The target is dTTP/UTP pyrophosphatase from Bacillota.

Target sequence: MLGDRVYCYRSKCFDLHKQKTVEKGYYMRKIILASASPRRRELLAAAGVIFQVCAADGEEKITSDKPEEIVRELSEQKATAVALNFDMEEGTVVIGADTIVSYNNEILGKPVDESDAFKTLKMLQGNIHQVYTGVTVLIKKNGKWENISFSESTDVSFYPVSDEEIRTYIASGEPMDKAGSYGIQGGFGIYVKEIRGEYTNVVGLPVGRLFYEMKKHGIELRG

Starting minibinder: MKYSLSEIKERFEKTAEEIAEKRGGELDPEQIENILAMAADDVAEAQGNELDIEDVKEAVRKLLEMFGWEDPEEIAEEFLKFFLAQ

Every structure and every shift in binding described here is a computer prediction, not a measurement.

Does M38I/L63N compromise binding relative to the starting design? The binder's M38, in helix 2, rests against target F14, L16, R41 and V53, while L63, in helix 3, grazes target R41. No, the prediction improves, and this mutant becomes the baseline. The binder shifts, with I38 meeting target Y9 and L16 and N63 still grazing R41. Binder L5 and E45 both reach target R5, the latter through a salt bridge. The shorter, branched isoleucine may let the helix settle differently, though either change could be responsible.

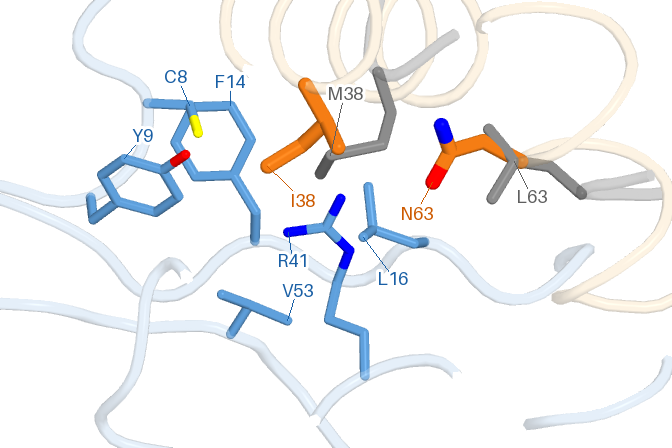
M38I/L63N near target Y9, F14, L16 and R41, with old side chains in gray, new ones in orange and target residues in blue. Dashes in these pictures mark polar contacts in a single prediction; the text follows the consensus of the predictions, so the two can differ.

Does L5Y/M66Y affect how the binder holds the target? L5, in helix 1, touches target D4 and R5, and M66, in helix 3, lies against target R41 and E42. It seems to: predicted binding weakens sharply, so the baseline stays. The mutant cannot be placed reliably on the target. A bulky ring may fit poorly at one or both sites.

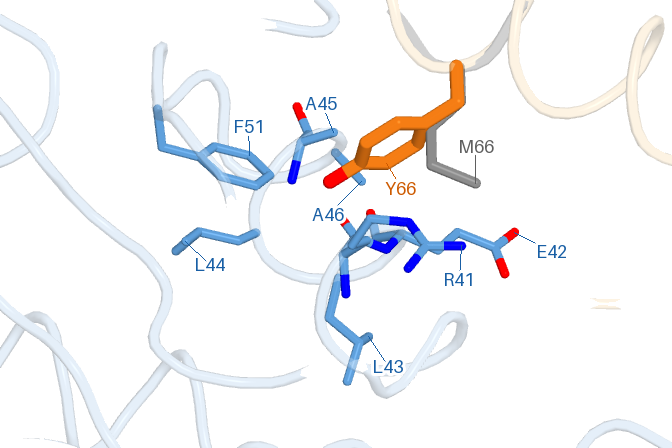
M66Y, overlaid on the earlier pose, near target R41 and E42.

How does N34D fare against the baseline? N34 sits in helix 2, against target F14. It fares better in the prediction, and the change is kept. D34 retains that contact. Binder Q31 trades target Q19 for a hydrogen bond to the backbone of D15, binder F67 gains a backbone hydrogen bond with target K18, and L5 leaves target R5. The new negative charge plausibly suits the target's nearby R10 and K12, although no salt bridge appears in this mutant.

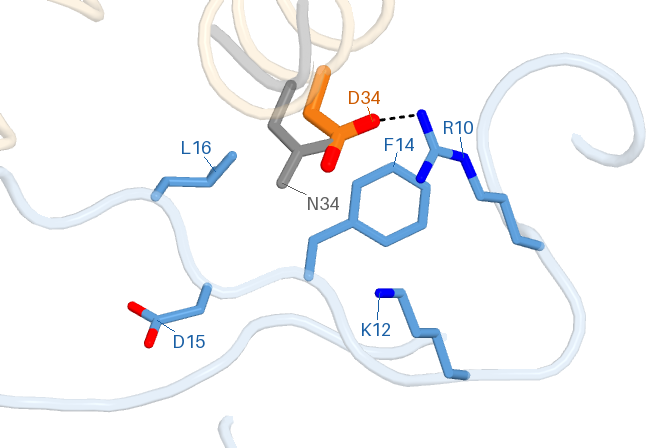
N34D beside target R10, K12 and F14.

Does F67L/W69Y cost the binder anything? F67, in helix 3, nestles among target L16, H17, R41 and F51 and bonds to the K18 backbone. W69, in the following loop, leans on target K18 and hydrogen-bonds to the L16 backbone. Yes, modelled binding is far worse, and both changes are dropped. No dependable pose emerges. Leucine probably underfills the phenylalanine's site, and tyrosine may not reproduce the tryptophan's hydrogen bond.

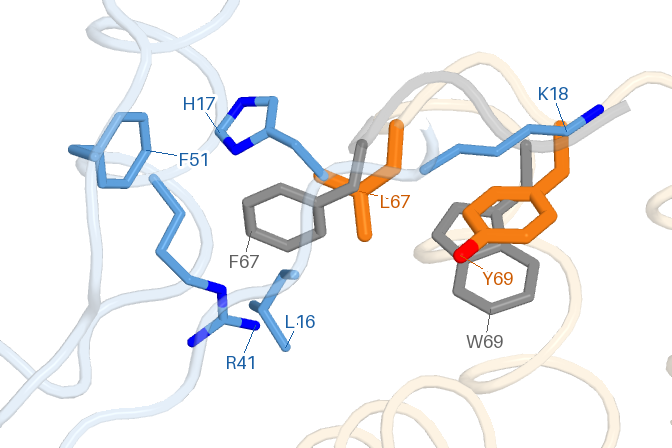
F67L/W69Y with target L16, H17, K18, R41 and F51.

Does D42M/G48Y make a difference to binding? D42, in helix 2, touches target P38 and forms a salt bridge with R41, while the loop residue G48 has no lasting contact. Apparently so: computed binding falls steeply, and the baseline stands. The pose is too uncertain to read. Methionine cannot supply the salt bridge, and replacing a flexible glycine may also strain the loop.

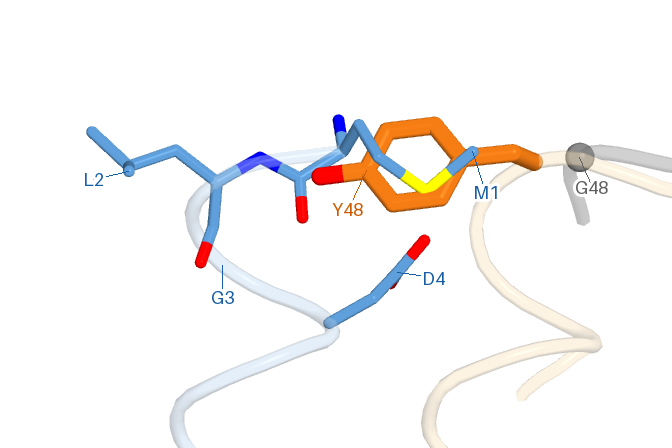
G48Y, overlaid on the earlier pose, near target M1, L2, G3 and D4.

How does E33D compare with the baseline? E33, in helix 2, makes no consistent contact with the target. The two designs are predicted to fare about equally, so E33 stays. D33 finds no steady partner either, which likely explains why shortening the side chain while keeping its charge matters so little here.

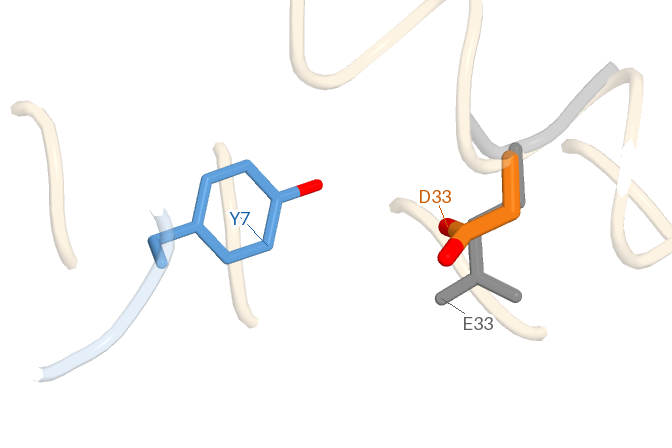
E33D with target Y7.

Does D41I/E45Y compromise binding? Both positions are in helix 2, where D41 has no regular partner and E45 pairs with target K110 while touching D177. Yes, binding is predicted to weaken, and neither change is kept. I41 reaches target Y7 and F14, and new contacts form elsewhere along the helix, but Y45 only brushes target A36. Losing the salt bridge, or negative charge more generally, may outweigh those gains.

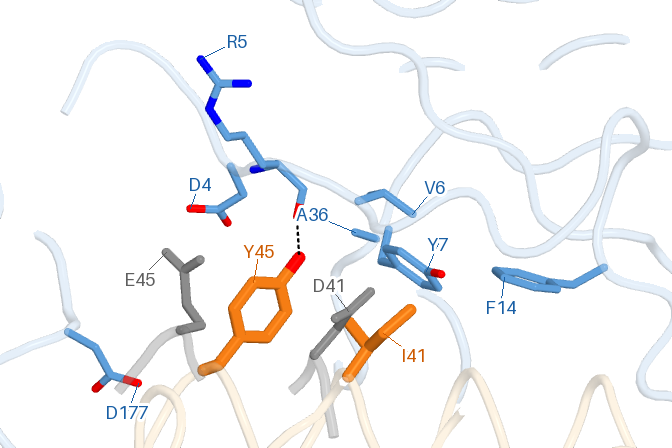
D41I/E45Y among target Y7, F14, A36 and D177.

Does L5M/F67Y alter binding? L5 now touches target Y7, and F67 occupies its site among target L16, H17, R41 and F51. It seems to: modelled binding weakens, and the baseline is unchanged. M5 loses touch with the target, and binder E45 loses its bridge to target K110. Y67 keeps most of the ring's contacts but hydrogen-bonds to R41 instead of resting against it. That bond may not repay the cost of putting a hydroxyl in a largely greasy site, though L5M could equally be at fault.

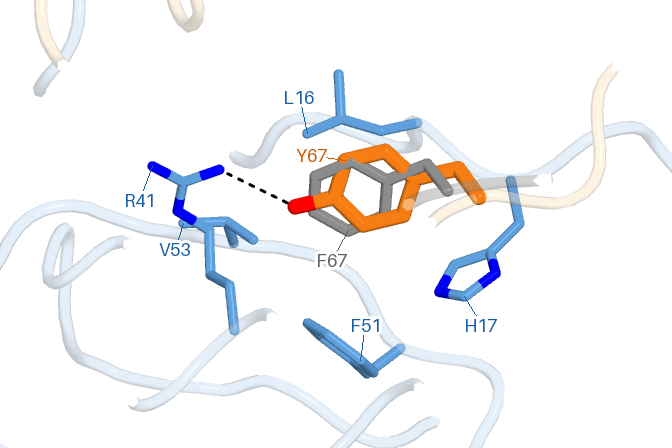
F67Y amid target L16, H17, R41 and F51.

How does K9V/F12L fare against the target? Both positions are in helix 1, where K9 just reaches target Y7 and F12 has no stable contact. It fares better in the model, and both changes carry forward. V9 only skims target V6, and L12 stays out of the interface. The gains are in helix 2, where E33 forms a salt bridge with target R10, I38 meets target Y7, and D41 meets target V6. The benefit looks indirect, perhaps from smaller side chains letting the helices settle closer to the target.

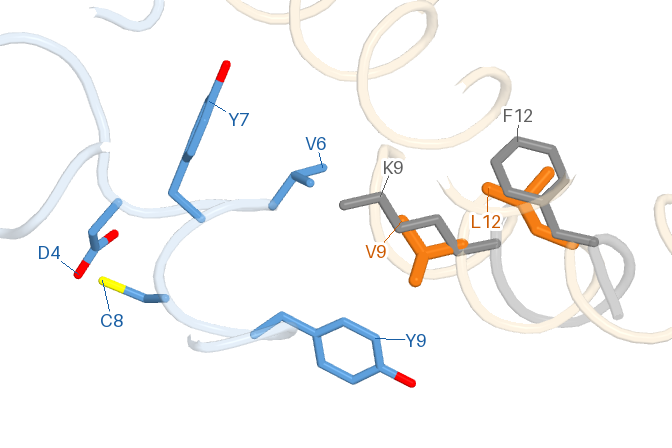
K9V/F12L near target V6, Y7 and Y9.

Does E30Y/N63E set binding back? E30, in helix 2, forms a salt bridge with target K12, and N63 now hydrogen-bonds to target R41. Yes, the prediction is worse, and the baseline remains. E63 makes a salt bridge with R41, but Y30 holds on to nothing. Since R41 already has an acidic partner in binder D42, another may not make up for releasing K12.

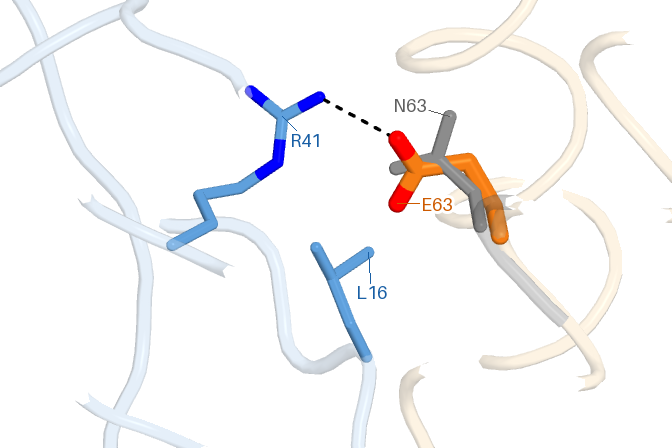
N63E beside target L16 and R41.

Does I35Y/I38S affect binding? These helix 2 isoleucines both touch target L16, and I38 also meets Y7 and F14. It appears to: predicted binding drops a long way, and the mutant is set aside. There is no trustworthy pose to inspect. Tyrosine may crowd this hydrophobic patch, while small, polar serine probably leaves it poorly covered.

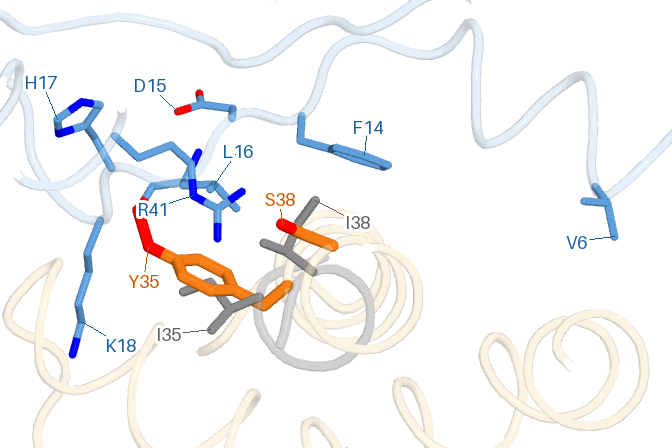
I35Y/I38S near target F14 and L16.

How does Q31N/E45K measure up? Q31, in helix 2, hydrogen-bonds to the target backbone at D15 and H17. E45 pairs with target K110 but also sits close to the negatively charged D177. The mutant fares worse in the prediction and is not kept. N31 preserves its backbone bonds and adds target Q19, while binder F67 loses its bond to target K18. K45 touches target A36 and bonds to its backbone, but lies near the positive R5. Trading a salt bridge for a fresh repulsion may contribute to the decline.

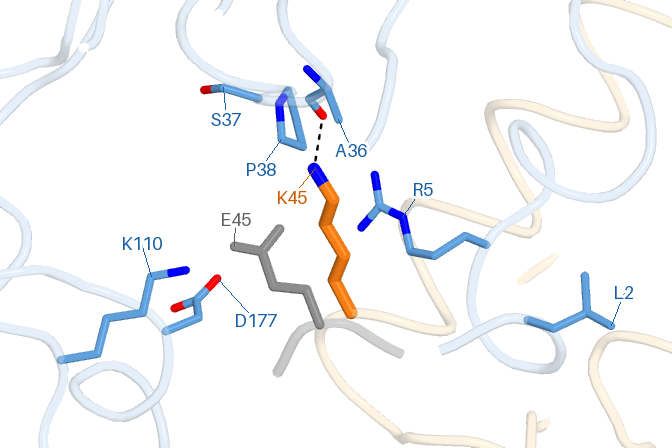
E45K among target R5, A36, K110 and D177.

Does D34Y/I38T compromise binding? D34 now forms salt bridges with target R10 and K12 and touches F14, while I38 covers target Y7, F14 and L16. Yes, computed binding suffers badly, so the baseline holds. Y34 keeps only F14, and T38 only L16. Lost charge pairing and reduced hydrophobic coverage are both likely causes, and this mutant cannot separate them.

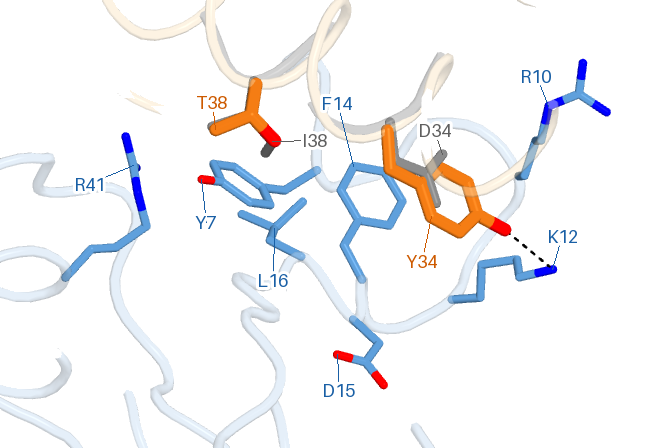
D34Y/I38T with target Y7, R10, K12, F14 and L16.

Does D34E/I38M matter to binding? Again D34 starts out paired with target R10 and K12, and I38 lies against target Y7, F14 and L16. It seems to: modelled binding is much weaker, and neither change survives. E34 touches F14 but makes neither salt bridge, and binder E33 also loses R10. M38 keeps F14 and L16 and swaps Y7 for target Y9, R41 and V53. Both changes preserve chemical character, which suggests that side-chain length and shape matter here too.

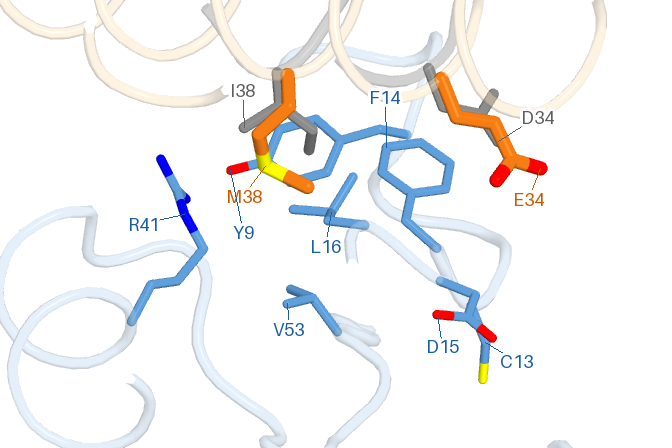
D34E/I38M near target Y9, F14, L16, R41 and V53.

How does E33D/E45A fare against the baseline? E33 now rests on target R10 and forms a salt bridge with it, and E45 lies by target K110 and D177. It is predicted to fare better, and becomes the new baseline. D33 keeps the salt bridge, while A45 gives up K110 and only brushes target R5 and D177. Alanine may relieve repulsion from D177 without the bulk of tyrosine or the positive charge of lysine. E33D alone is neutral on the earlier baseline, but that design lacks this R10 contact, so either change could help here.

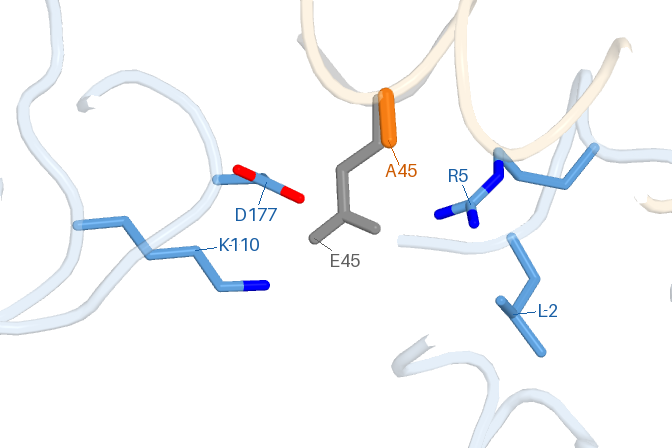
E45A near target R5, K110 and D177.

Does E30M weaken the binder's hold? The glutamate it replaces pairs with target K12. Yes, expected binding declines, and E30 stays. M30 finds no lasting contact, although binder L5 gains target Y9 and binder E70 forms a salt bridge with target K18. This single change points to the value of the K12 bridge, in agreement with the mutant carrying E30Y.

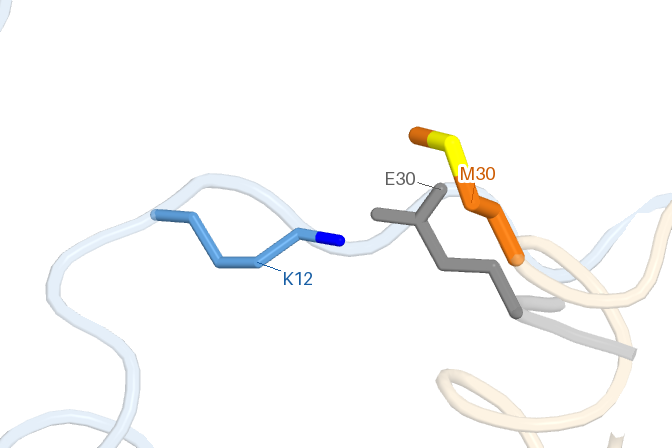
E30M beside target K12.

Does D41L/M66H influence binding? D41 now lies along target R5, V6 and Y7, with a salt bridge to R5 and a hydrogen bond to the V6 backbone. M66 touches target R41 and E42. It seems to: predicted binding is far weaker, and the baseline is retained. L41 disengages, and H66 keeps only E42. Despite some new contacts elsewhere, binder D34, A37 and I38 lose target R10, V6 and Y7, respectively. The aspartate may help hold this stretch of the target against helix 2, though M66H could share the blame.

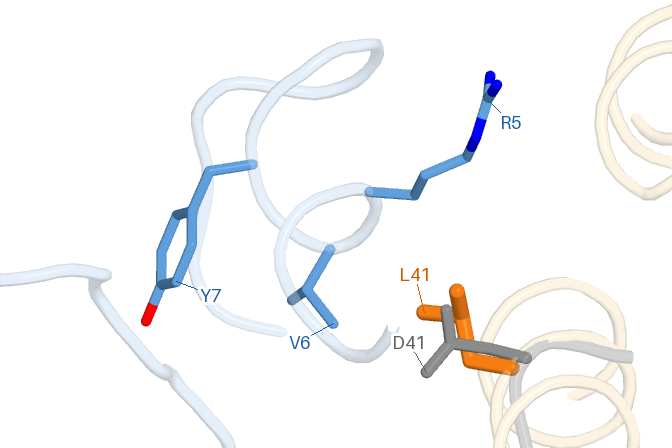
D41L with target R5, V6 and Y7.

The best design overall carries K9V/F12L/E33D/N34D/M38I/E45A/L63N. It is predicted to bind far better than the starting design, and its interface is modelled with confidence.

Final sequence: MKYSLSEIVERLEKTAEEIAEKRGGELDPEQIDDILAIAADDVAAAQGNELDIEDVKEAVRKNLEMFGWEDPEEIAEEFLKFFLAQ

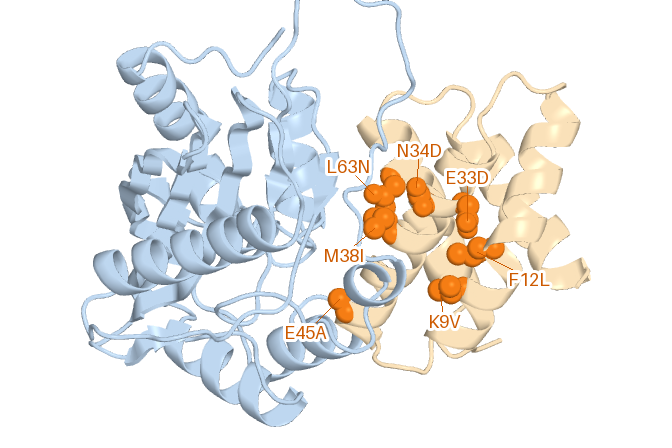
The final complex, with the target in pale blue, the binder in pale orange and side chains that differ from the start as orange spheres.

The predictions favor a binder that covers the target's hydrophobic residues closely and meets the surrounding positive charges with acids. In helix 2, that means isoleucines at 35 and 38, which together cover target Y7, F14 and L16. Further along, it means M66 against target R41 and E42, F67 among target L16, H17, R41 and F51, and W69 against target K18. Binder Q31, F67 and W69 also hydrogen-bond to the target backbone from D15 to K18.

Around this center, the favored pairings are binder E30 with target K12, D33 with R10, D34 with both, D41 with R5, and D42 with R41, which also takes a hydrogen bond from binder N63. Single changes support the acids at 30 and 34. The other preferences, including smaller side chains at binder positions 9, 12 and 45, rest on paired changes and are less certain.

The modelled results argue against swapping the acids at 30, 34, 41 or 42 for hydrophobic residues, putting a small polar residue at 38, placing tyrosine or lysine at 45, or disturbing M66, F67 and W69. Even conservative swaps at 34 and 38 call for care, and an added contact is no guarantee of better predicted binding when an existing salt bridge is lost along the way.